# Designing a minibinder against a DUF5619 domain-containing protein

The target was a DUF5619 domain-containing protein from Desulfobulbaceae.

Target sequence: MQDVALSIVGLDLNWDLARDLAYRLAAQDNEDPMLVSWFDVSTGKFSPSCCKCQIQDGAAWEVYGKNHGGRYRISVNDDTYVFIYT

Starting binder: SKKVKVSLNGDDFEFDLSGNKKKVIKKLKKMLKKDFDVEEDEDPEEALKKIKDKKLRKKLKAILFFIRVVNVLYEVVPEKRRKKHQ

Structure prediction before any mutation:
Amino acid sequence: MQDVALSIVGLDLNWDLARDLAYRLAAQDNEDPMLVSWFDVSTGKFSPSCCKCQIQDGAAWEVYGKNHGGRYRISVNDDTYVFIYT
Amino acid sequence: SKKVKVSLNGDDFEFDLSGNKKKVIKKLKKMLKKDFDVEEDEDPEEALKKIKDKKLRKKLKAILFFIRVVNVLYEVVPEKRRKKHQ
């Protein structure tokens, strides 16, 4: 899984803009990248919300993404938004 | 100033999103020709195949991905948001 970290200063980001950016980056070598998992620090929300994964190996969304074919881990502004794409 | 930093598997890149896109891309393409013997109209996959050194090929992949980041950011972020702080 390739780690990509973007740090953008002076631009107001939200989840929708960060996701659109991550999708387009994941699409460079895949016409139909699938969003496997994500995390949004500003709301505390993440997907998927499996409680068992959180207990055993750290963040549920990160473990799930690694185990379900994630190819890109795209972090925006020091993990404020994280997207795992196929 | 809208500084963008990108980290790709230990390689760091940066540019200013408030600047001129054509200048940013031209500078990167000059570096590709100088350091990797990659012509502006060359297919990226063919350029990667001719490089046998694993470390050098990984670096070329990172630069090509960074060029994608630059193009995507100028597409996704409207010009007025890119220039607002000037």
């Amino acid at each position: 899984m390739q780690d990509v970290a973007l740090s953008i200063v002076g631009l107001d980001l939200n989840w929708d803009l960060a996701r659109d950016l991550a999708y387009r980056l994941a699409a460079q070598d895949n016409e139909d990248p699938m969003l496997v998992s994500w995390f949004d620090v500003s709301t505390g929300k993440f997907s998927p919300s499996c409680c068992k994964c959180q207990i055993q190996d750290g963040a549920a969304w990160e473990v799930y993404g690694k185990n379900h074919g994630g190819r890109y881990r795209i972090s925006v502004n020091d993990d404020t938004y994280v997207f795992i794409y196929t | 100033s809208k500084k963008v930093k990108v980290s790709l598997n230990g390689d760091d890149f940066e540019f200013d999103l408030s600047g001129n896109k054509k200048k940013v891309i031209k500078k990167l393409k000059k570096m590709l020709k100088k350091d990797f013997d990659v012509e502006e109209d060359e297919d990226p996959e063919e350029a990667l195949k001719k490089i046998k050194d694993k470390k050098l090929r990984k670096k070329l992949k990172a630069i090509l991905f960074f060029i994608r980041v630059v193009n995507v950011l100028y597409e996704v972020v409207p010009e007025k948001r890119r220039k607002k702080h000037q």

Nothing here was measured: all structures and binding effects were computational predictions.

## The paired strand and the helix beside it

Round 1 changed the binder's V to L at position 4 and S to K at position 7, in its first strand, and V to F at position 69, in its third helix. V4 had rested against target I8, S7 had shared a backbone hydrogen bond with target A5, and V69 had touched target L6 and L25. The combination was likely a large setback. Those contacts survived and F69 added target L21, but binder V72 lost target L25, and binder K2 and R81 lost hydrogen bonds. The extra bulk may have disturbed the fit. The starting design remained the template, the basis for further substitutions.

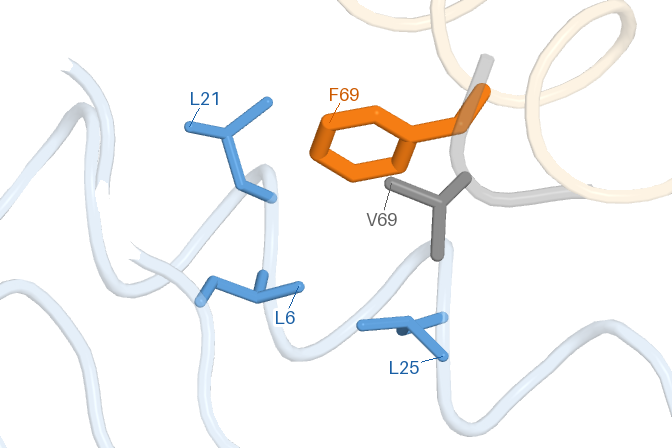
V to F at position 69 beside target L6, L21 and L25, with the old side chain gray, the new one orange and target residues blue. Only one of the repeated predictions is pictured each time, with dashes for its possible hydrogen bonds; some don't hold up in repeat predictions, and the text doesn't count them.

Round 2 tried V to F at position 4, next to target I8, and F to M at position 65, where the helix met target V4 and Q28. These changes decreased predicted affinity. F4 moved to target G10 and L11, and M65 to target L25. Binder K5 and S7 now paired with target V9 and S7, suggesting that the strand had slipped two residues into a less favorable alignment.

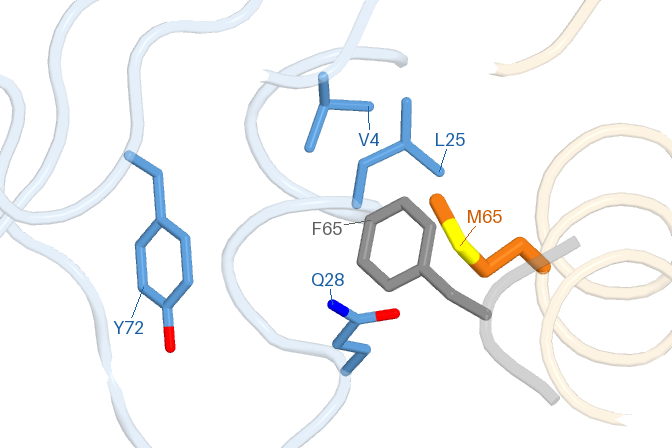
F to M at position 65, with target V4, L25, Q28 and Y72.

Round 3 combined K to R at position 3, L to F at position 8 and F to P at position 65. K3 had paired with target V9, while L8 and F65 had shared target V4, with F65 also reaching target Q28. With these introduced, the modelled binder became neither tighter nor weaker, and the template stayed. R3 kept the pairing. P65 only grazed target Q28, but F8 covered target V4, L25 and Q28, so one aromatic ring may have compensated for the other.

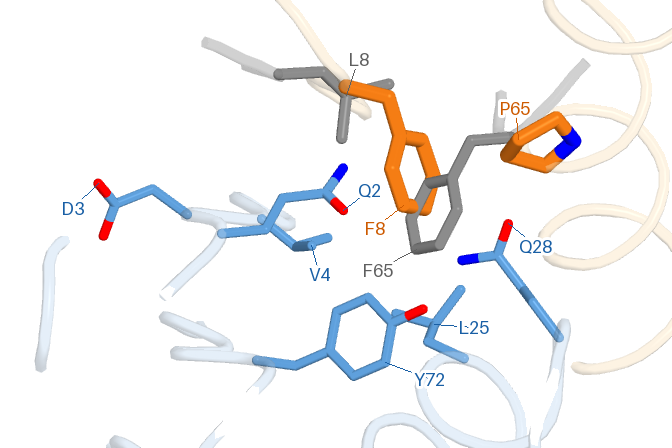
L to F at position 8 and F to P at position 65, with target residues including V4, L25 and Q28.

Round 4 made S to Y at position 1, K to S at position 3 and K to W at position 5. S1 had brushed target V9 and G10, while K3 and K5 had paired with target V9 and S7. The predicted verdict was reduced binding. Y1 found no lasting partner, and W5 took over target V9 from position 3 in a shifted pose. Binder V4 and V6 lost their hydrophobic contacts, a plausible cost of that shift.

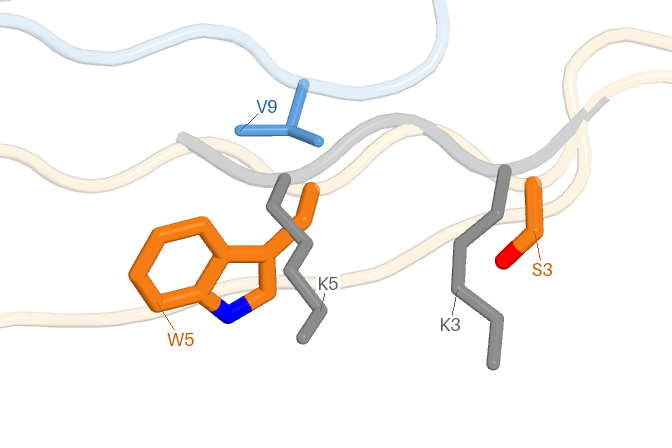
K to W at position 5 and K to S at position 3 near target V9, with the old binder overlaid on the new pose.

Round 5 paired K to R at position 3, opposite target V9, with K to V at position 80, a helix site without a persistent target contact. This was likely an improvement, and it became the template. R3 kept its backbone bond, and V80 had no steady partner in this model. Binder N9 gained hydrogen bonds to target Q2 and D3, and binder F65 reached target L25, although some other contacts faded. Longer strand pairing may have helped, but neither substitution could be credited alone.

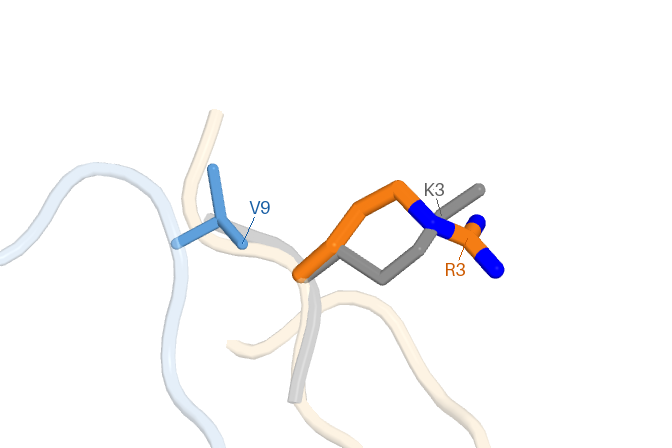
K to R at position 3, with target V9.

## The middle of the helix and the length of the strand

Round 6 introduced R to K at position 68 and V to I at position 72. R68 had lain against target Q28, and V72 against target R24 and L25. The changes left computed affinity about the same and were not kept. Both new residues retained those partners, and I72 added target Q28, while binder F65 lost target L25. These conservative substitutions seemed merely to redistribute the packing.

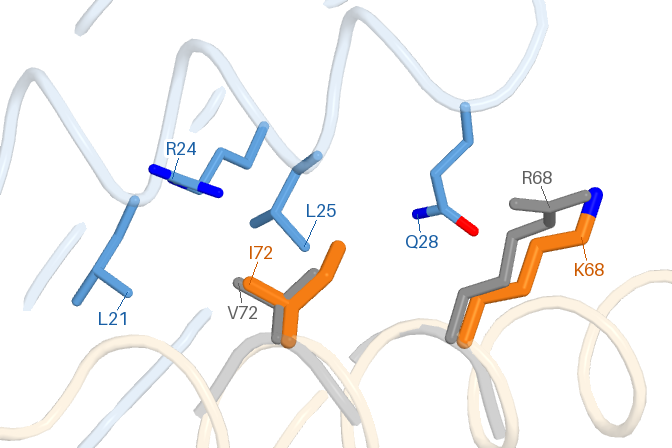
V to I at position 72 and R to K at position 68, with target L21, R24, L25 and Q28.

Round 7 repeated R to K at position 68 and V to I at position 72, adding N to D at position 9, a loop residue hydrogen-bonded to target Q2 and D3. The binder became neither tighter nor weaker in the prediction. The helix contacts matched round 6, and D9 kept the hydrogen bonds despite bringing negative charge near target D3. Aspartate's similarity in shape to asparagine probably made it tolerable.

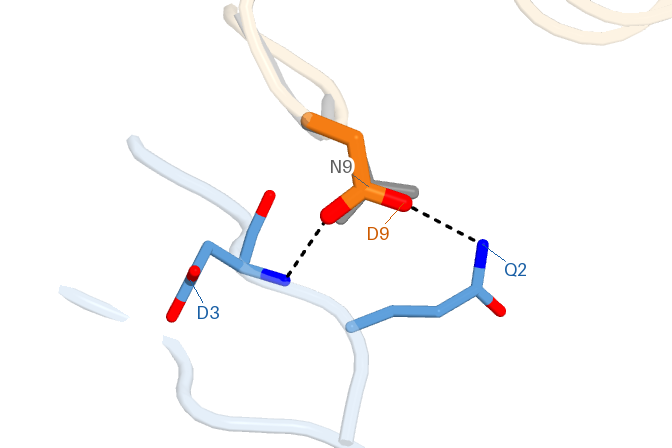
N to D at position 9, with target Q2 and D3.

Round 8 made K to S at position 5 and S to M at position 7, whose backbones had paired with target S7 and A5. The computed verdict was greatly reduced binding. Both pairings persisted, but binder N9 lost its bonds to target D3, and binder L73 left target L6. Side chains can influence a strand even when its backbone does the binding, and here the end of the pairing may have frayed.

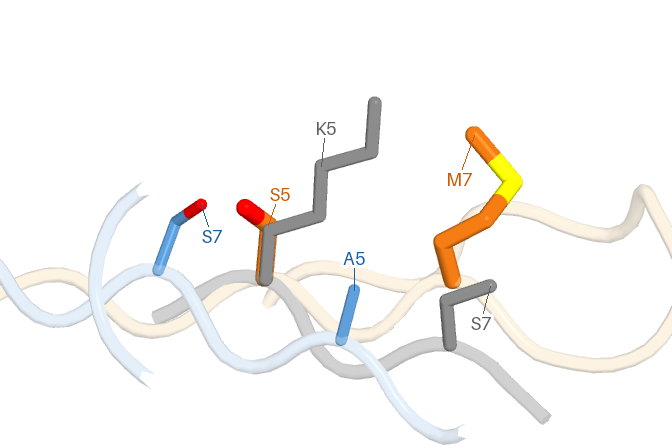
K to S at position 5 and S to M at position 7, with target A5 and S7.

Round 9 tried S to Q at position 1, V to I at position 6 and R to E at position 68. S1 had skimmed target V9 and G10, V6 had skimmed target A5 and L6, and R68 had contacted target Q28. The set was likely a wash. Q1 stayed peripheral, I6 reached target V4 and L25, and E68 formed a salt bridge with target R24. These gains may have been offset as binder V4 lost target I8 and binder N9 lost its bonds to target D3.

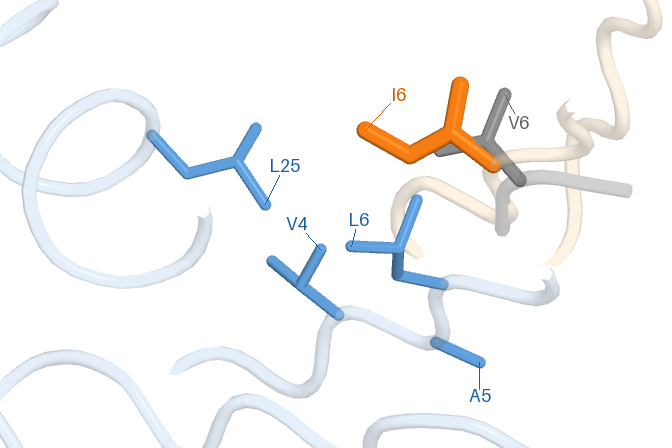
V to I at position 6, with target V4, A5, L6 and L25.

Round 10 combined K to Y at position 2 with R to S at position 68. K2 had lightly touched target V9, G10 and L11, and R68 had met target Q28. The changes did not appreciably alter predicted affinity. Y2 lay across target I8, G10 and L11, and S68 hydrogen-bonded to target Q28. The contacts did not explain why these additions brought no benefit.

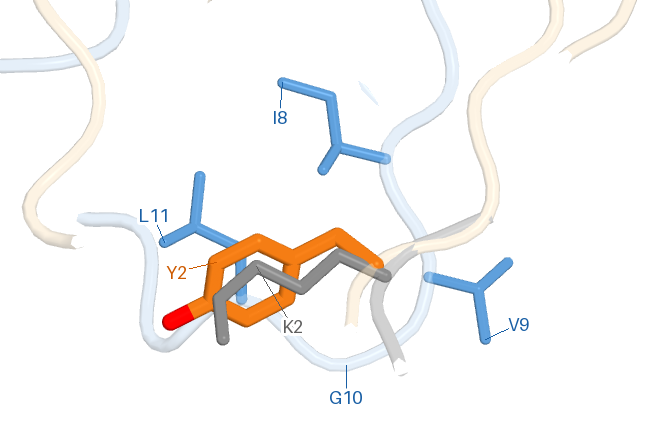
K to Y at position 2, with target I8, V9, G10 and L11.

Round 11 returned to R to K at position 68 and V to I at position 72, now with P to A at position 78. R68 had touched target Q28, V72 had touched target R24 and L25, and P78 had grazed target L17. With these introduced, the binder became tighter in the prediction and was adopted as the template. K68 hydrogen-bonded to target Q28, I72 leaned on target R24, and binder E75 and E79 formed salt bridges with that arginine, though some hydrophobic contacts were lost. A78 had no lasting contact, yet it alone distinguished this design from round 6. Proline constrains a helix, so removing it may have let the glutamates align with target R24.

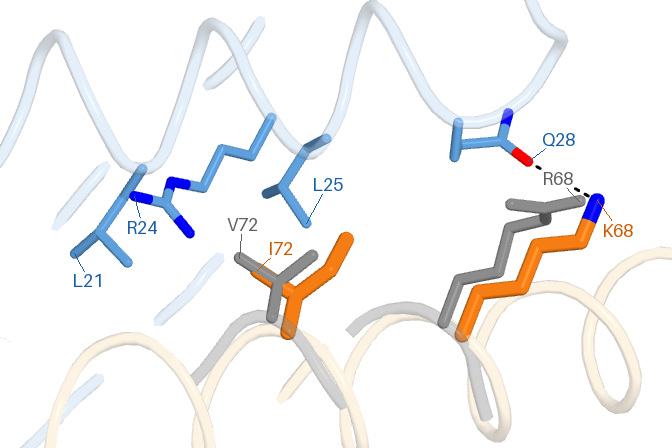
V to I at position 72 and R to K at position 68, with target L21, R24, L25 and Q28.

## Acidic positions and the strand

Round 12 made N to D at position 9, which had bonded to target Q2 and D3, and E to A at position 46, in the second helix and outside the interface. The predicted verdict was unchanged binding, and the template stayed. A46 remained out of contact, and D9 again preserved the hydrogen bonds, suggesting that its like charge beside target D3 cost little.

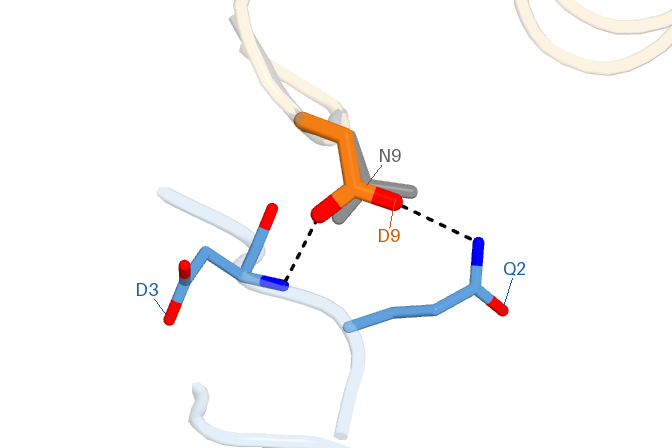
N to D at position 9, with target Q2 and D3.

Round 13 tried V to I at position 6, F to Q at position 65 and E to F at position 79. V6 had brushed target A5 and L6, F65 had covered target V4 and Q28, and E79 had bridged to target R24 while lying near the acidic target D20. This was likely a major setback. I6 made only glancing contact, Q65 touched target L25 and hydrogen-bonded to target Q28, and F79 found no partner. The strand slipped as in round 2, which probably compounded the loss of the salt bridge.

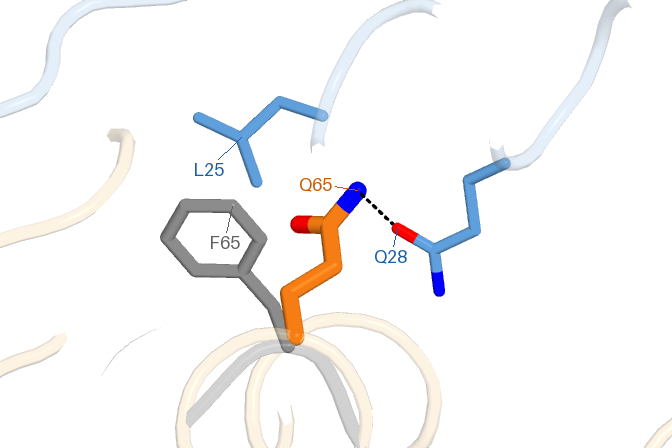
F to Q at position 65 near target L25 and Q28, with the old binder overlaid on the new pose.

Round 14 combined K to R at position 5, S to Y at position 7 and E to L at position 79. The old residues had engaged target S7, A5 and R24, respectively. The changes decreased expected affinity. The backbone pairing held and Y7 rested on target A5, but L79 scarcely reached target R24, and binder K68 lost its hydrogen bond. Either the missing salt bridge or the bulkier strand could have been responsible.

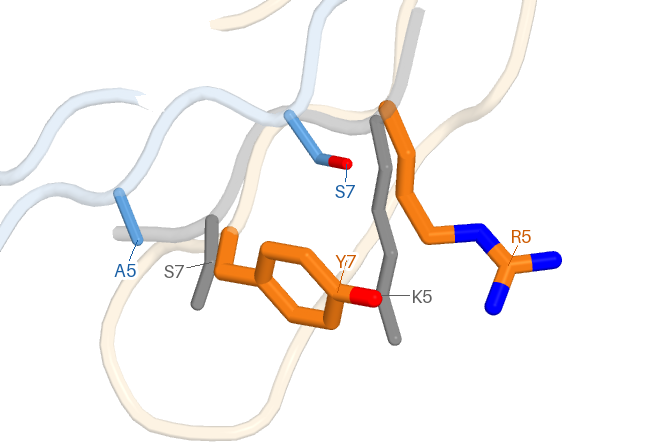
S to Y at position 7 and K to R at position 5, with target A5 and S7.

## The helix's contact face and the loops flanking the strand

Round 15 introduced L to R at position 73 and V to L at position 76. L73 had sat against target L6, and V76 against target L21 and R24. The modelled binder became much weaker. It took a different pose, with R73 just brushing target L11 and L76 disengaged. Burying a charge among leucines is costly and may explain this, although the larger residue at position 76 could also have contributed.

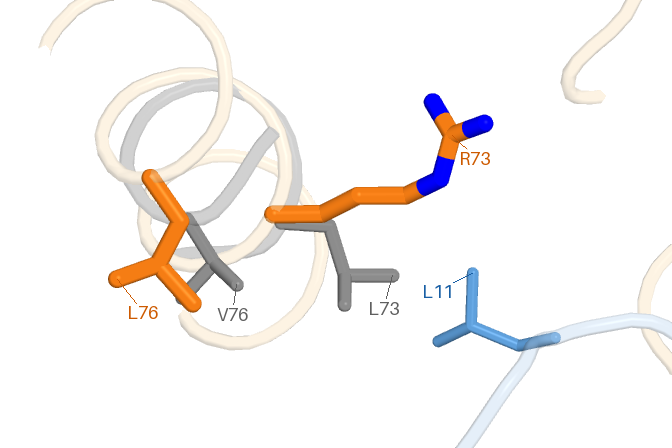
L to R at position 73 and V to L at position 76 near target L11, with the old binder overlaid on the new pose.

Round 16 made K to I at position 2, which had touched target G10, and V to A at position 69, which had touched target L25. The computed verdict was essentially unchanged binding. I2 added target L11, while the small A69 largely withdrew. Binder F65 picked up target L25, perhaps covering the gap.

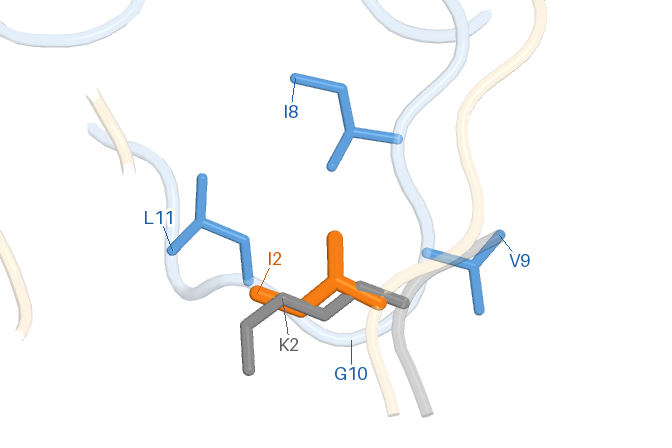
K to I at position 2, with target I8, V9, G10 and L11.

Round 17 tried N to P at position 9, I to M at position 72 and E to D at position 75. N9 had bonded to target Q2 and D3, while I72 had touched target R24 and E75 had formed a salt bridge with it. The set was likely a wash. P9 touched target D3 without the hydrogen bonds, and the shorter D75 lost the bridge. M72 added target L25 and binder L8 regained target V4, so hydrophobic packing may have replaced the polar contacts.

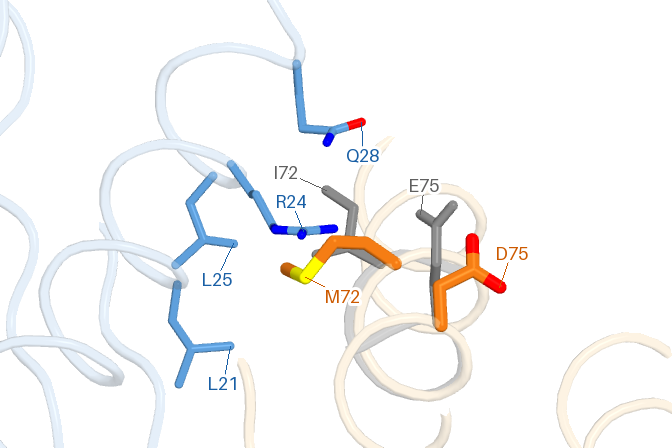
I to M at position 72 and E to D at position 75, with target L21, R24, L25 and Q28.

## The whole interface

The best design came from round 11 and was predicted to bind better than the start, with a confidently modelled interface. It carried K to R at position 3, R to K at position 68, V to I at position 72, P to A at position 78 and K to V at position 80. In this model, binder V80 touched target L17.

Final binder: SKRVKVSLNGDDFEFDLSGNKKKVIKKLKKMLKKDFDVEEDEDPEEALKKIKDKKLRKKLKAILFFIKVVNILYEVVAEVRRKKHQ

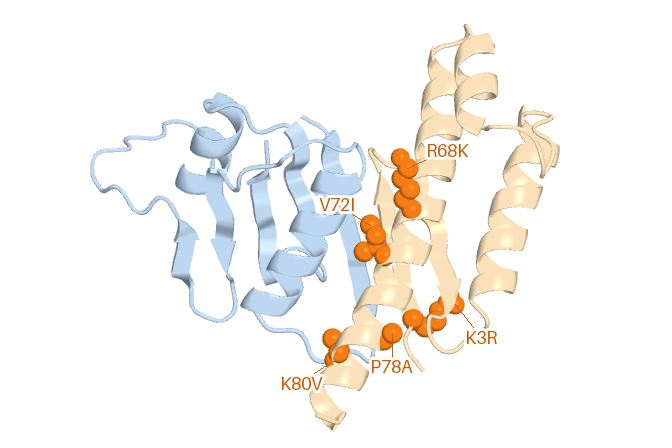
The final complex, with the target pale blue, the binder pale orange and side chains that differ from the start as orange spheres.

The predictions favored a binder whose positions 3, 5, 7 and 9 paired through their backbones with target V9, S7, A5 and D3. They also favored keeping the binder's compact V4, long, basic K5 and small S7. Every round that replaced one of these fared worse, though always with other substitutions present, as did every round that moved the pose.

On the helix, the predictions favored hydrophobic side chains at positions 65, 69, 72, 73 and 76, facing target V4, L6, L21, R24 and L25. They preferred alanine over proline at position 78, with glutamates near target R24. Binder positions 2, 9, 68 and 72 tolerated variety, and extra contacts there did not ensure stronger predicted binding. Judging from combined substitutions, the things to avoid were bulk at positions 4 and 7, a charge at position 73 together with a larger residue at 76, and a hydrophobic replacement for the binder's E79.